Interviewer: The target is a sugar transporter, or possibly one domain of it: MKQLFLFTALCFFISIPFLQAQESGGESGSDGGSLNSGSASSSGGGGVGIVVGENYILKPSDVITVEVFQELDLNKSVRIQGDGSVALALIGKVKVAGMTAGEAQALITDLYNRDYLVDPQISLLVVEFSPKVIHILGSVNNPGVVPIPPDRDLTLIEALASVRGVSRLGNPKSITIKRVEEDGRARQMEVNFSRIIQDPNSKDIILKEGDTIWVPERII

The starting design is a 68-residue minibinder: SPSPAEAERRRLLRQIEKARRKLRRSGLAEVDVEPLSPRELRLRVRRLSGGEEEVAFLARLVRRFNAV

The two are predicted to dock like this:
């Protein structure tokens, strides 16, 4: 009795089309309809040709490419989920948000080396990231959205320089910065930008994601 | 020093053993990797109750070993 079961099980399990039946047979509308996810494909949405260093801190919605040298079937390009995890081949769900790109690479290397690979060489690249932004409105020469650099702080001087400064009709002495705190409360700060530029002892202001800068018109 | 083919076979054997041990610890599948000759292995799957991805990876490693 036992030997008969072994022969039958062996022949059927290796050649089962069962793996094909698990490929969800429905023709889900794979083309789609996906909205443009930013600009051109390749490089992250925050800028063409920007390479983040190993100190970049991964966050949800980033797209990373994990490449395993000589293991093409394990290579994967994945978006970091809202819970901060990515799903990788064999090792499953791995929490990477809040880690640097270098730390995440080291973790993934250890996970593959533990159970599946011998001395794996792993490359982790951030191929798309959603930049943190601030908004500059009012009497500036080029109003709009200003990205916060992924690996450093953005200052008010830099932000206003990036929009070509306060316009001729603008009042740089009464700039408003509106910020929503973590508790959902909005705060406003009035800032004299002329003083920040002119006085070397004045401290520049570090901007945070979601800040709205309003430059009013001059009052004659 | 071993030839490139012998080195690759040794590397693949170590990876096969890691993956087989992982499957055994998980309880998701029972597999045997049988040496038919010094250069040929056969994978047998005795039970599969999950672990399809891991078994597929192990099968690819065995095929790679036999193709060296």
């Amino acid at each position: 009795m036992k030997q008969l079961f072994l022969f039958t099980a062996l022949c059927f399990f290796i050649s089962i089309p069962f793996l094909q039946a698990q490929e969800s047979g429905g023709e889900s509308g794979s083309d789609g309809g996906s909205l443009n996810s930013g600009s051109a494909s390749s490089s992250g949405g925050g800028g063409v040709g920007i390479v983040v260093g190993e100190n970049y801190i991964l966050k949800p919605s980033d797209v990373i490419t994990v490449e395993v040298f000589q293991e093409l079937d394990l290579n994967k390009s994945v978006r970091i989920q809202g819970d901060g995890s990515v799903a990788l081949a064999l090792i499953g769900k791995v929490k990477v948000a809040g880690m640097t790109a270098g730390e995440a690479q080291a973790l993934i290397t250890d996970l593959y080396n533990r159970d599946y690979l011998v001395d794996p060489q792993i490359s982790l690249l951030v191929v798309e990231f959603s930049p943190k932004v601030i908004h500059i409105l009012g009497s500036v020469n080029n109003p709009g959205v200003v990205p916060i650099p992924p690996d450093r702080d953005l200052t008010l001087i830099e932000a206003l320089a990036s929009v070509r400064g306060v316009s001729r009709l603008g009042n740089p002495k009464s700039i408003t910065i509106k910020r929503v705190e973590e508790d959902g409360r909005a705060r406003q700060m009035e800032v004299n930008f002329s003083r920040i530029i002119q006085d070397p002892n004045s401290k520049d202001i570090i901007l945070k994601e979601g800040d709205t800068i309003w430059v009013p018109e001059r009052i004659i | 020093s071993p030839s490139p083919a012998e080195a690759e076979r040794r590397r693949l054997l170590r990876q096969i053993e890691k993956a087989r041990r992982k499957l055994r610890r998980s309880g998701l599948a029972e597999v045997d990797v049988e040496p038919l000759s010094p250069r040929e292995l056969r994978l047998r799957v005795r039970r599969l109750s999950g672990g399809e991805e891991e078994v597929a990876f192990l099968a690819r490693l065995v095929r790679r070993f036999n193709a060296v």

Where does it sit?

Designer: Binder helix 1 lies along target N113, D115 and Y116, at the end of a helix, and the loop residues L117 and V118. Binder helix 4 also meets Y116, along with the target's nonpolar L74, A89 and L90 and acidic E71 and D73. Every structure and binding outcome here is computed rather than measured.

Interviewer: The starting design is the current lead. Its R14 rests against target V118, while its R44 has no stable contact. Does R14M+R44M weaken or strengthen binding?

Designer: It weakens predicted binding sharply, leaving no reliable placement on the target. Both mutations remove positive charge, which may matter near an acidic site, but their effects cannot be separated.

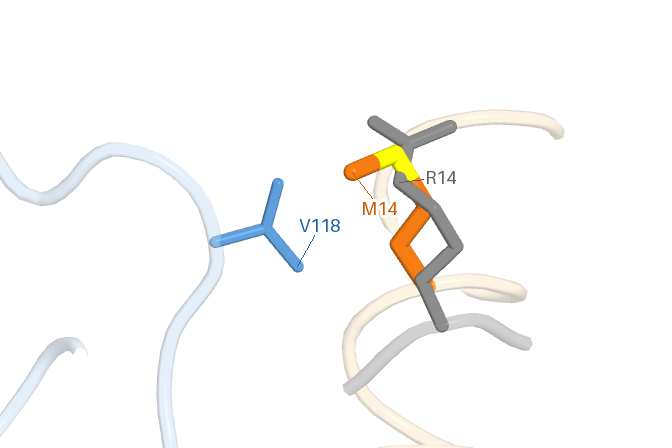
Binder mutation R14M is overlaid on the lead's pose, with the old side chain gray, the new one orange and target V118 blue. Each close-up shows one of several predicted models, with close polar atoms joined by dashes; the text counts only contacts that most of the models share.

Interviewer: Binder Q15 touches target L117 and hydrogen-bonds to the V118 backbone. Binder K22 forms a salt bridge with target D115 and, like binder E54, touches target Y116. Does Q15M+K22L+R44K+E54N do anything to binding?

Designer: Yes, predicted binding falls steeply, and no clear complex emerges. Leucine cannot keep the salt bridge, which is one plausible cause among several.

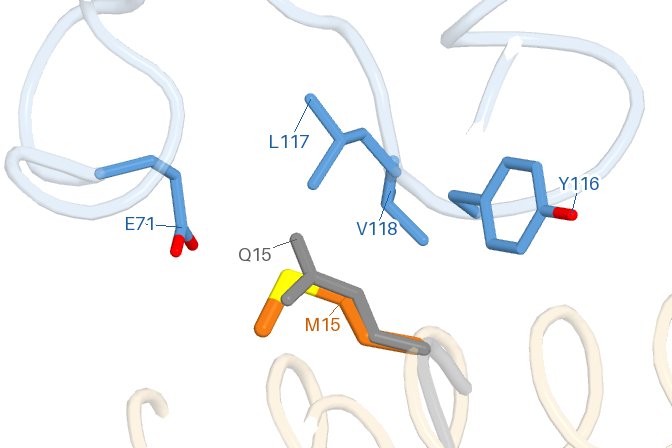
Binder Q15M is shown with target E71, Y116, L117 and V118.

Interviewer: Binder K22 and R25 both pair with target D115. Binder E53 lies against target A89 and L90, bonding to the latter's backbone. True or false: K22M+R25E+L43R+E53I strengthens binding.

Designer: False; modelled binding is far weaker, with no dependable pose. Target D115 loses both positive partners and could repel the new glutamate, though the other mutations may contribute.

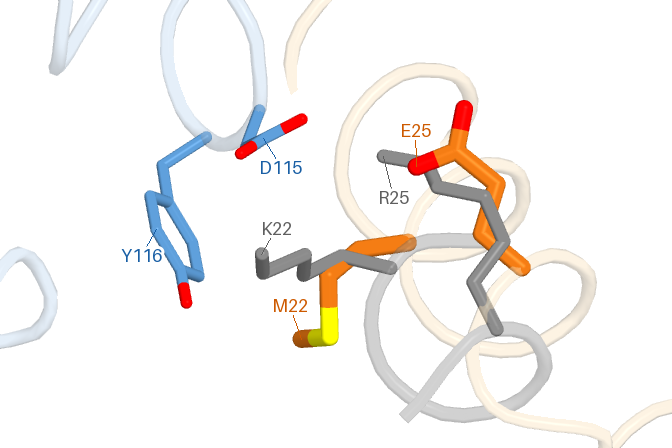
Binder K22M and R25E are shown with target D115 and Y116.

Interviewer: Binder E54 contacts target Y116, A19 grazes target D115 and Y116, and E17 and R44 have no lasting contacts. After E17A+A19T+R44I+E54D, does the binder attach better?

Designer: No, it is predicted to attach much less well, and its position becomes uncertain. The shorter aspartate might reach target Y116 poorly, but nothing isolates that change.

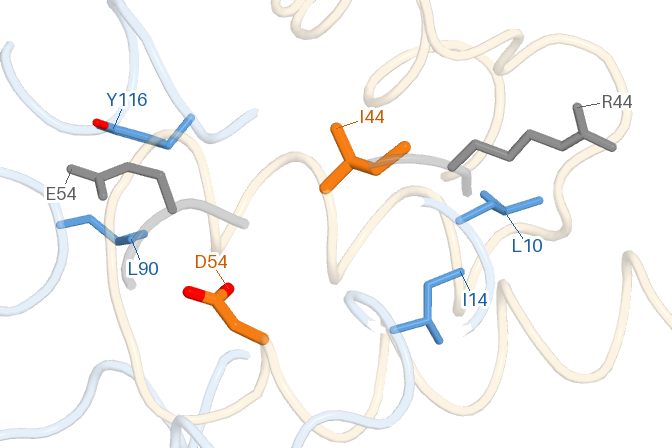
Binder E54D and R44I are shown with target L10, I14, L90 and Y116.

Interviewer: P35R+E54K changes that same neighbour of target Y116, plus a helix 2 proline outside the interface. Keep or toss?

Designer: Keep; predicted binding improves, and this becomes the current lead. The pose shifts, with binder K54 still against target Y116 and R35 making no regular contact. Added positive charge may suit the acidic site, or replacing proline may help the helix.

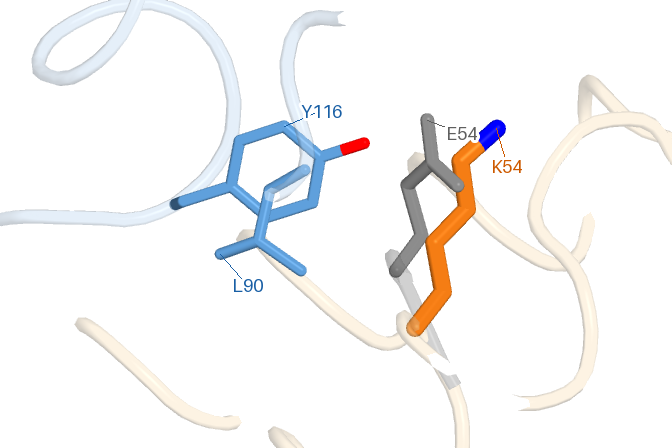
Binder E54K is shown with target L90 and Y116.

Interviewer: Binder L13 in helix 1 and R42 in helix 3 have no consistent target partners. Does L13M+R42Y weaken or strengthen binding?

Designer: It greatly weakens computed binding, and the binder finds no convincing position. The lead's contacts don't explain why.

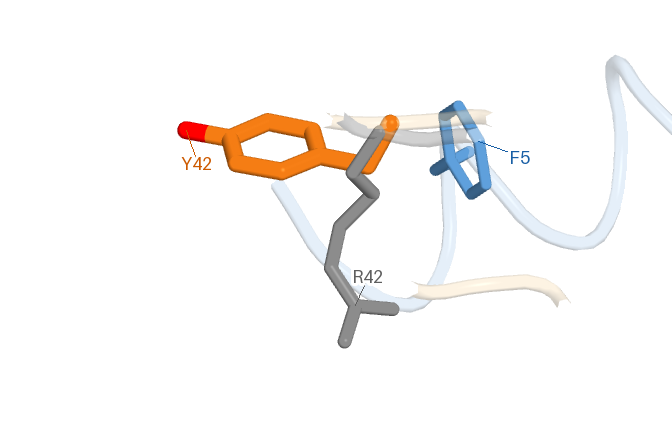
Binder R42Y is overlaid on the lead's pose, with target F5.

Interviewer: In V33I+E53F+F65Y+N66M, only binder E53 has established contacts, with target A89 and L90. Does this variant affect binding at all?

Designer: Yes, it is expected to bind far more weakly, with no trustworthy pose. Phenylalanine's side chain cannot hydrogen-bond to the target L90 backbone, which may be part of the cost.

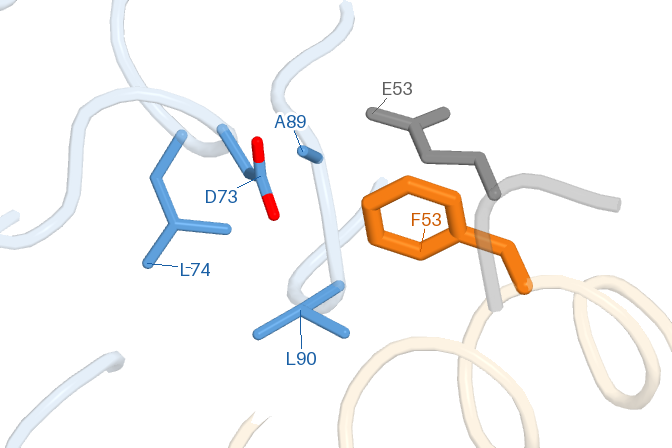
Binder E53F is shown with target D73, L74, A89 and L90.

Interviewer: Binder F57 nestles among target L74, L90, Y116 and L117, and K54 also meets Y116. Binder P38 and R63 are outside the interface. True or false: P38A+K54R+F57Y+R63L strengthens binding.

Designer: False; predicted binding gets weaker. In a shifted pose, binder R54 hydrogen-bonds to target Y116, Y57 to that residue's backbone, and Q15 to target E71. Yet Y57 loses touch with target L74 and L117. The added polar bonds may not repay the lost nonpolar packing, since polar groups must give up water to form them.

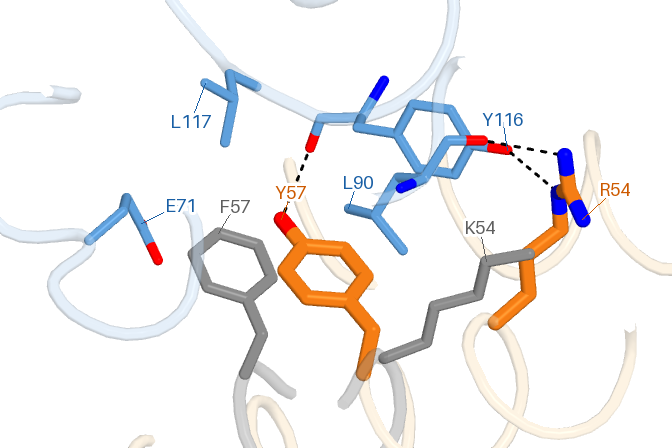
Binder F57Y and K54R are shown with target E71, L90, Y116 and L117.

Interviewer: Neither L41 in binder helix 3 nor R63 in helix 4 regularly meets the target. Does the binder attach better after L41Y+R63F?

Designer: No, modelled attachment is much poorer, and no definite arrangement appears. The new rings might disturb the binder's own fold, but the contacts offer no explanation.

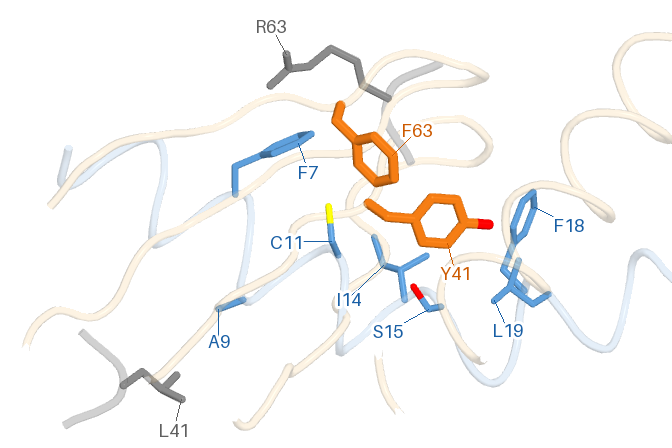
Binder R63F and L41Y are overlaid on the lead's pose, with target residues including F7, C11, I14 and F18.

Interviewer: V55A+F57L shrinks binder V55, which has no firm target contact, and replaces the ring lying between the target's leucines and Y116. Keep or toss?

Designer: Toss; predicted binding worsens greatly, and the docking is unresolved. Leucine remains hydrophobic, so the ring's size and flat shape may matter, although V55A could share the blame.

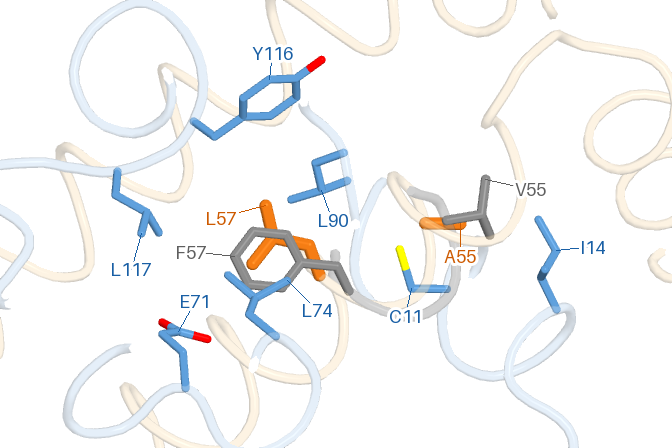
Binder F57L and V55A are shown with target residues including L74, L90, Y116 and L117.

Interviewer: Binder R11 and Q15 both touch target V118, while E53 and F57 share target L90. Does R11I+Q15L+E53M+F57L weaken or strengthen binding?

Designer: It weakens it severely in the prediction, with no credible bound position. Removing hydrogen-bonding side chains along with the ring probably undermines both contacting helices.

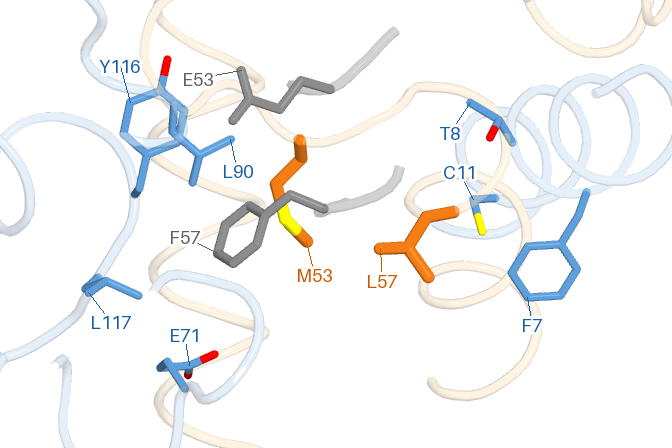
Binder F57L and E53M are shown with target residues including L90, Y116 and L117.

Interviewer: Q15M+R20Y+E40R+V55P replaces the binder glutamine bonded to target V118's backbone, plus residues lacking stable contacts. Does it do anything to binding?

Designer: Not really; predicted binding is about the same, so the current lead stays. Binder M15 lies against target L117 and V118 without the hydrogen bond. As the pose shifts, binder K54 leaves target Y116 and F57 leaves target L117. Methionine's packing may substitute for the bond, and even a proline in helix 4 appears tolerated in this combination.

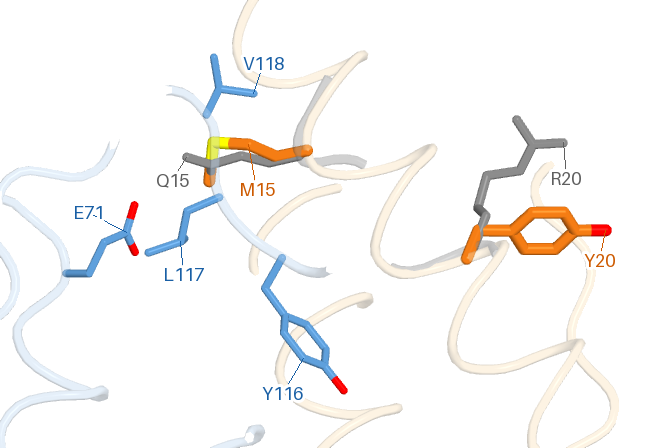
Binder Q15M and R20Y are shown with target E71, Y116, L117 and V118.

Interviewer: Binder Q15 meets target L117 and V118, K54 meets target Y116, and R64 pairs with target E71. Binder V62 has no regular partner. True or false: Q15H+K54A+V62F+R64Y strengthens binding.

Designer: False; computed binding is much weaker, and the placement is unreliable. Tyrosine cannot preserve the salt bridge and alanine offers little packing surface, so several losses may add up.

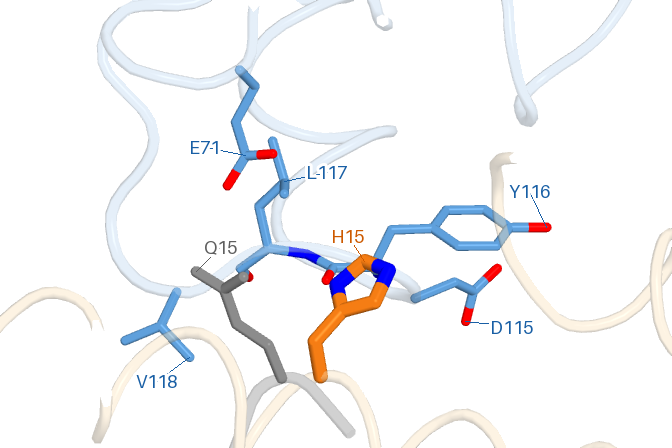
Binder Q15H is shown with target E71, D115, Y116, L117 and V118.

Interviewer: Binder A59 only brushes target C11, and binder L41 has no sustained contact. Is attachment better after L41K+A59R?

Designer: No, it is predicted to be far worse. The binder adopts a different pose, with R59 hydrogen-bonded to target L19's backbone and K41 still unengaged. Long, charged side chains at these formerly nonpolar positions may be incompatible with the earlier arrangement.

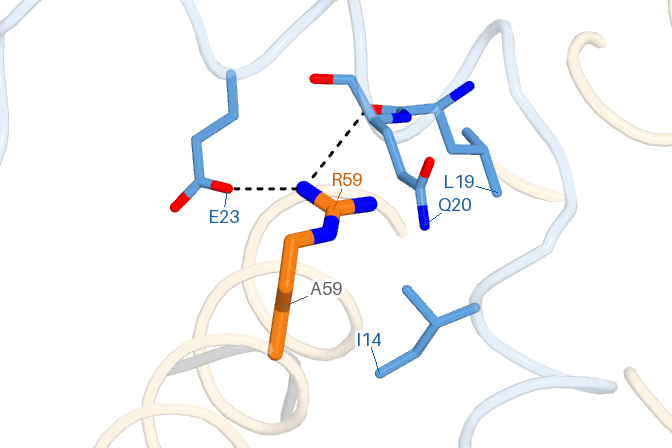
Binder A59R is shown with target I14, L19, Q20 and E23.

Interviewer: A7Q+L13A+Q15M+A19T lies entirely in binder helix 1. A7 and L13 are off the interface, Q15 holds target L117 and V118, and A19 skims target D115. Keep or toss?

Designer: Keep; modelled binding improves, making this the current lead. Binder M15 covers target L117 and V118, and T19 now presses against target Y116. The pose shifts, and binder F57 lets go of target L117. The added threonine packing may help, but A19T and Q15M each also occur in much poorer variants, so the credit belongs to the combination.

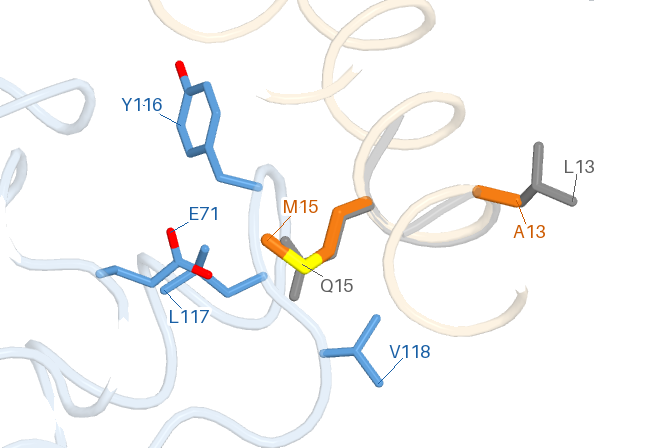
Binder Q15M and L13A are shown with target E71, Y116, L117 and V118.

Interviewer: Binder K18 lies across target D115 and Y116 and hydrogen-bonds to the backbones of N113 and L117. Binder K54 touches target Y116. Does K18S+K54M weaken or strengthen binding?

Designer: It weakens predicted binding drastically. Both new residues still touch target Y116, but the backbone bonds vanish, and the shifted pose loses a contact between binder V33 and target L10. Serine is probably too short to replace lysine's reach to the backbone oxygens, though K54M may also contribute.

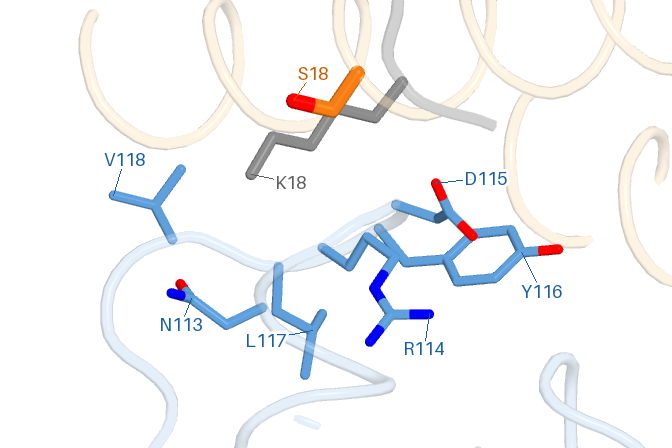
Binder K18S is shown with target residues N113 through V118.

Interviewer: Binder F57 sits against target L74, L90 and Y116, and R60 forms a salt bridge with target D73. Binder E17 and L41 lack persistent contacts. Does E17F+L41F+F57I+R60L change binding at all?

Designer: Yes, expected binding drops sharply, with no well-defined complex. Losing the ring and the neighbouring charge pair could loosen helix 4's hold.

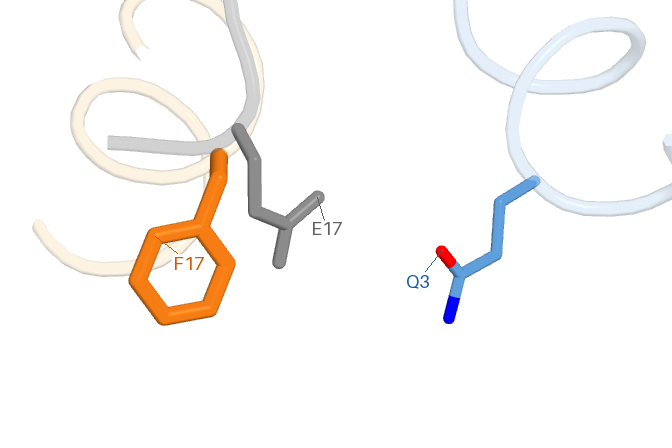
Binder E17F is overlaid on the lead's pose, with target Q3.

Interviewer: Binder K18 bonds to the target backbone at N113 and L117, and R64 pairs with target E71. True or false: K18V+R64F strengthens binding.

Designer: False; predicted binding is far weaker, and the binder cannot be placed with confidence. Neither new side chain can form those polar interactions, which likely costs an anchor on each contacting helix.

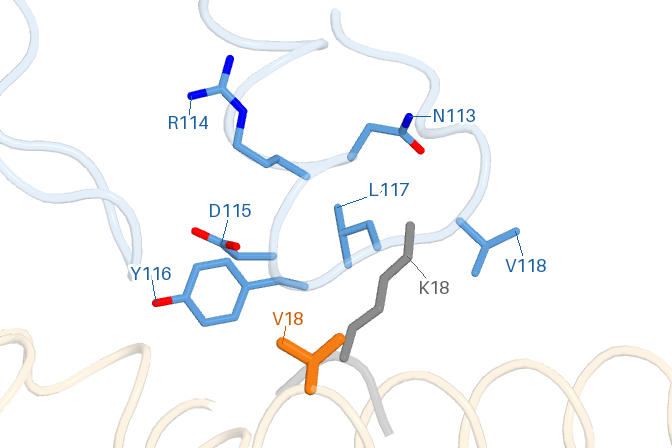
Binder K18V is shown with target residues N113 through V118.

Interviewer: Which design comes out best overall?

Designer: The one carrying A7Q+L13A+Q15M+A19T+P35R+E54K. It is predicted to bind far better than the start, with a confidently modelled interface. Its sequence is: SPSPAEQERRRLARMIEKTRRKLRRSGLAEVDVERLSPRELRLRVRRLSGGEEKVAFLARLVRRFNAV

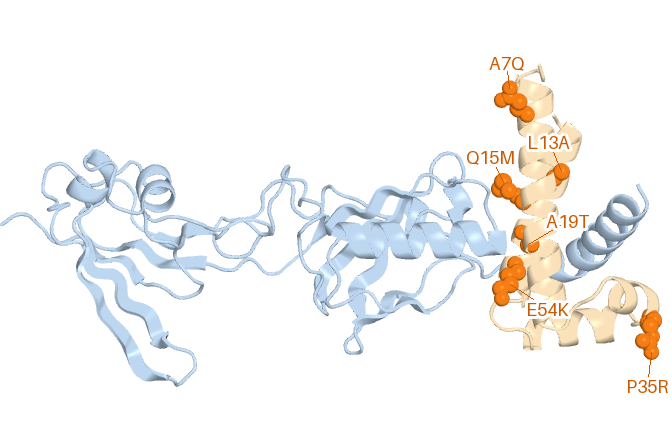
The whole final complex is shown with the target pale blue, the binder pale orange and the side chains that differ from the start as orange spheres.

Interviewer: What does this target want from a binder?

Designer: The predictions favor nonpolar packing around target Y116, bordered by long, positive side chains. On binder helix 1, that means K18 reaching the target backbone at N113 and L117, K22 and R25 pairing with target D115, and R11 pairing with target E71. Binder R11, R14 and a flexible, nonpolar M15 cover target V118, while a small T19 fits against target Y116.

On binder helix 4, they favor phenylalanine at 57 against target L74, L90 and Y116, glutamate at 53 bonding to target L90's backbone, and lysine at 54 beside target Y116. Binder arginines at 60 and 64 match target D73 and E71.

They argue against trading those charged anchors for hydrophobic residues, shortening binder K18, or replacing F57 with leucine, isoleucine or tyrosine. Extra hydrogen bonds do not guarantee better predicted binding, and positions outside the interface are not automatically safe to change. Because every variant combines mutations, each preference for an individual residue remains an inference.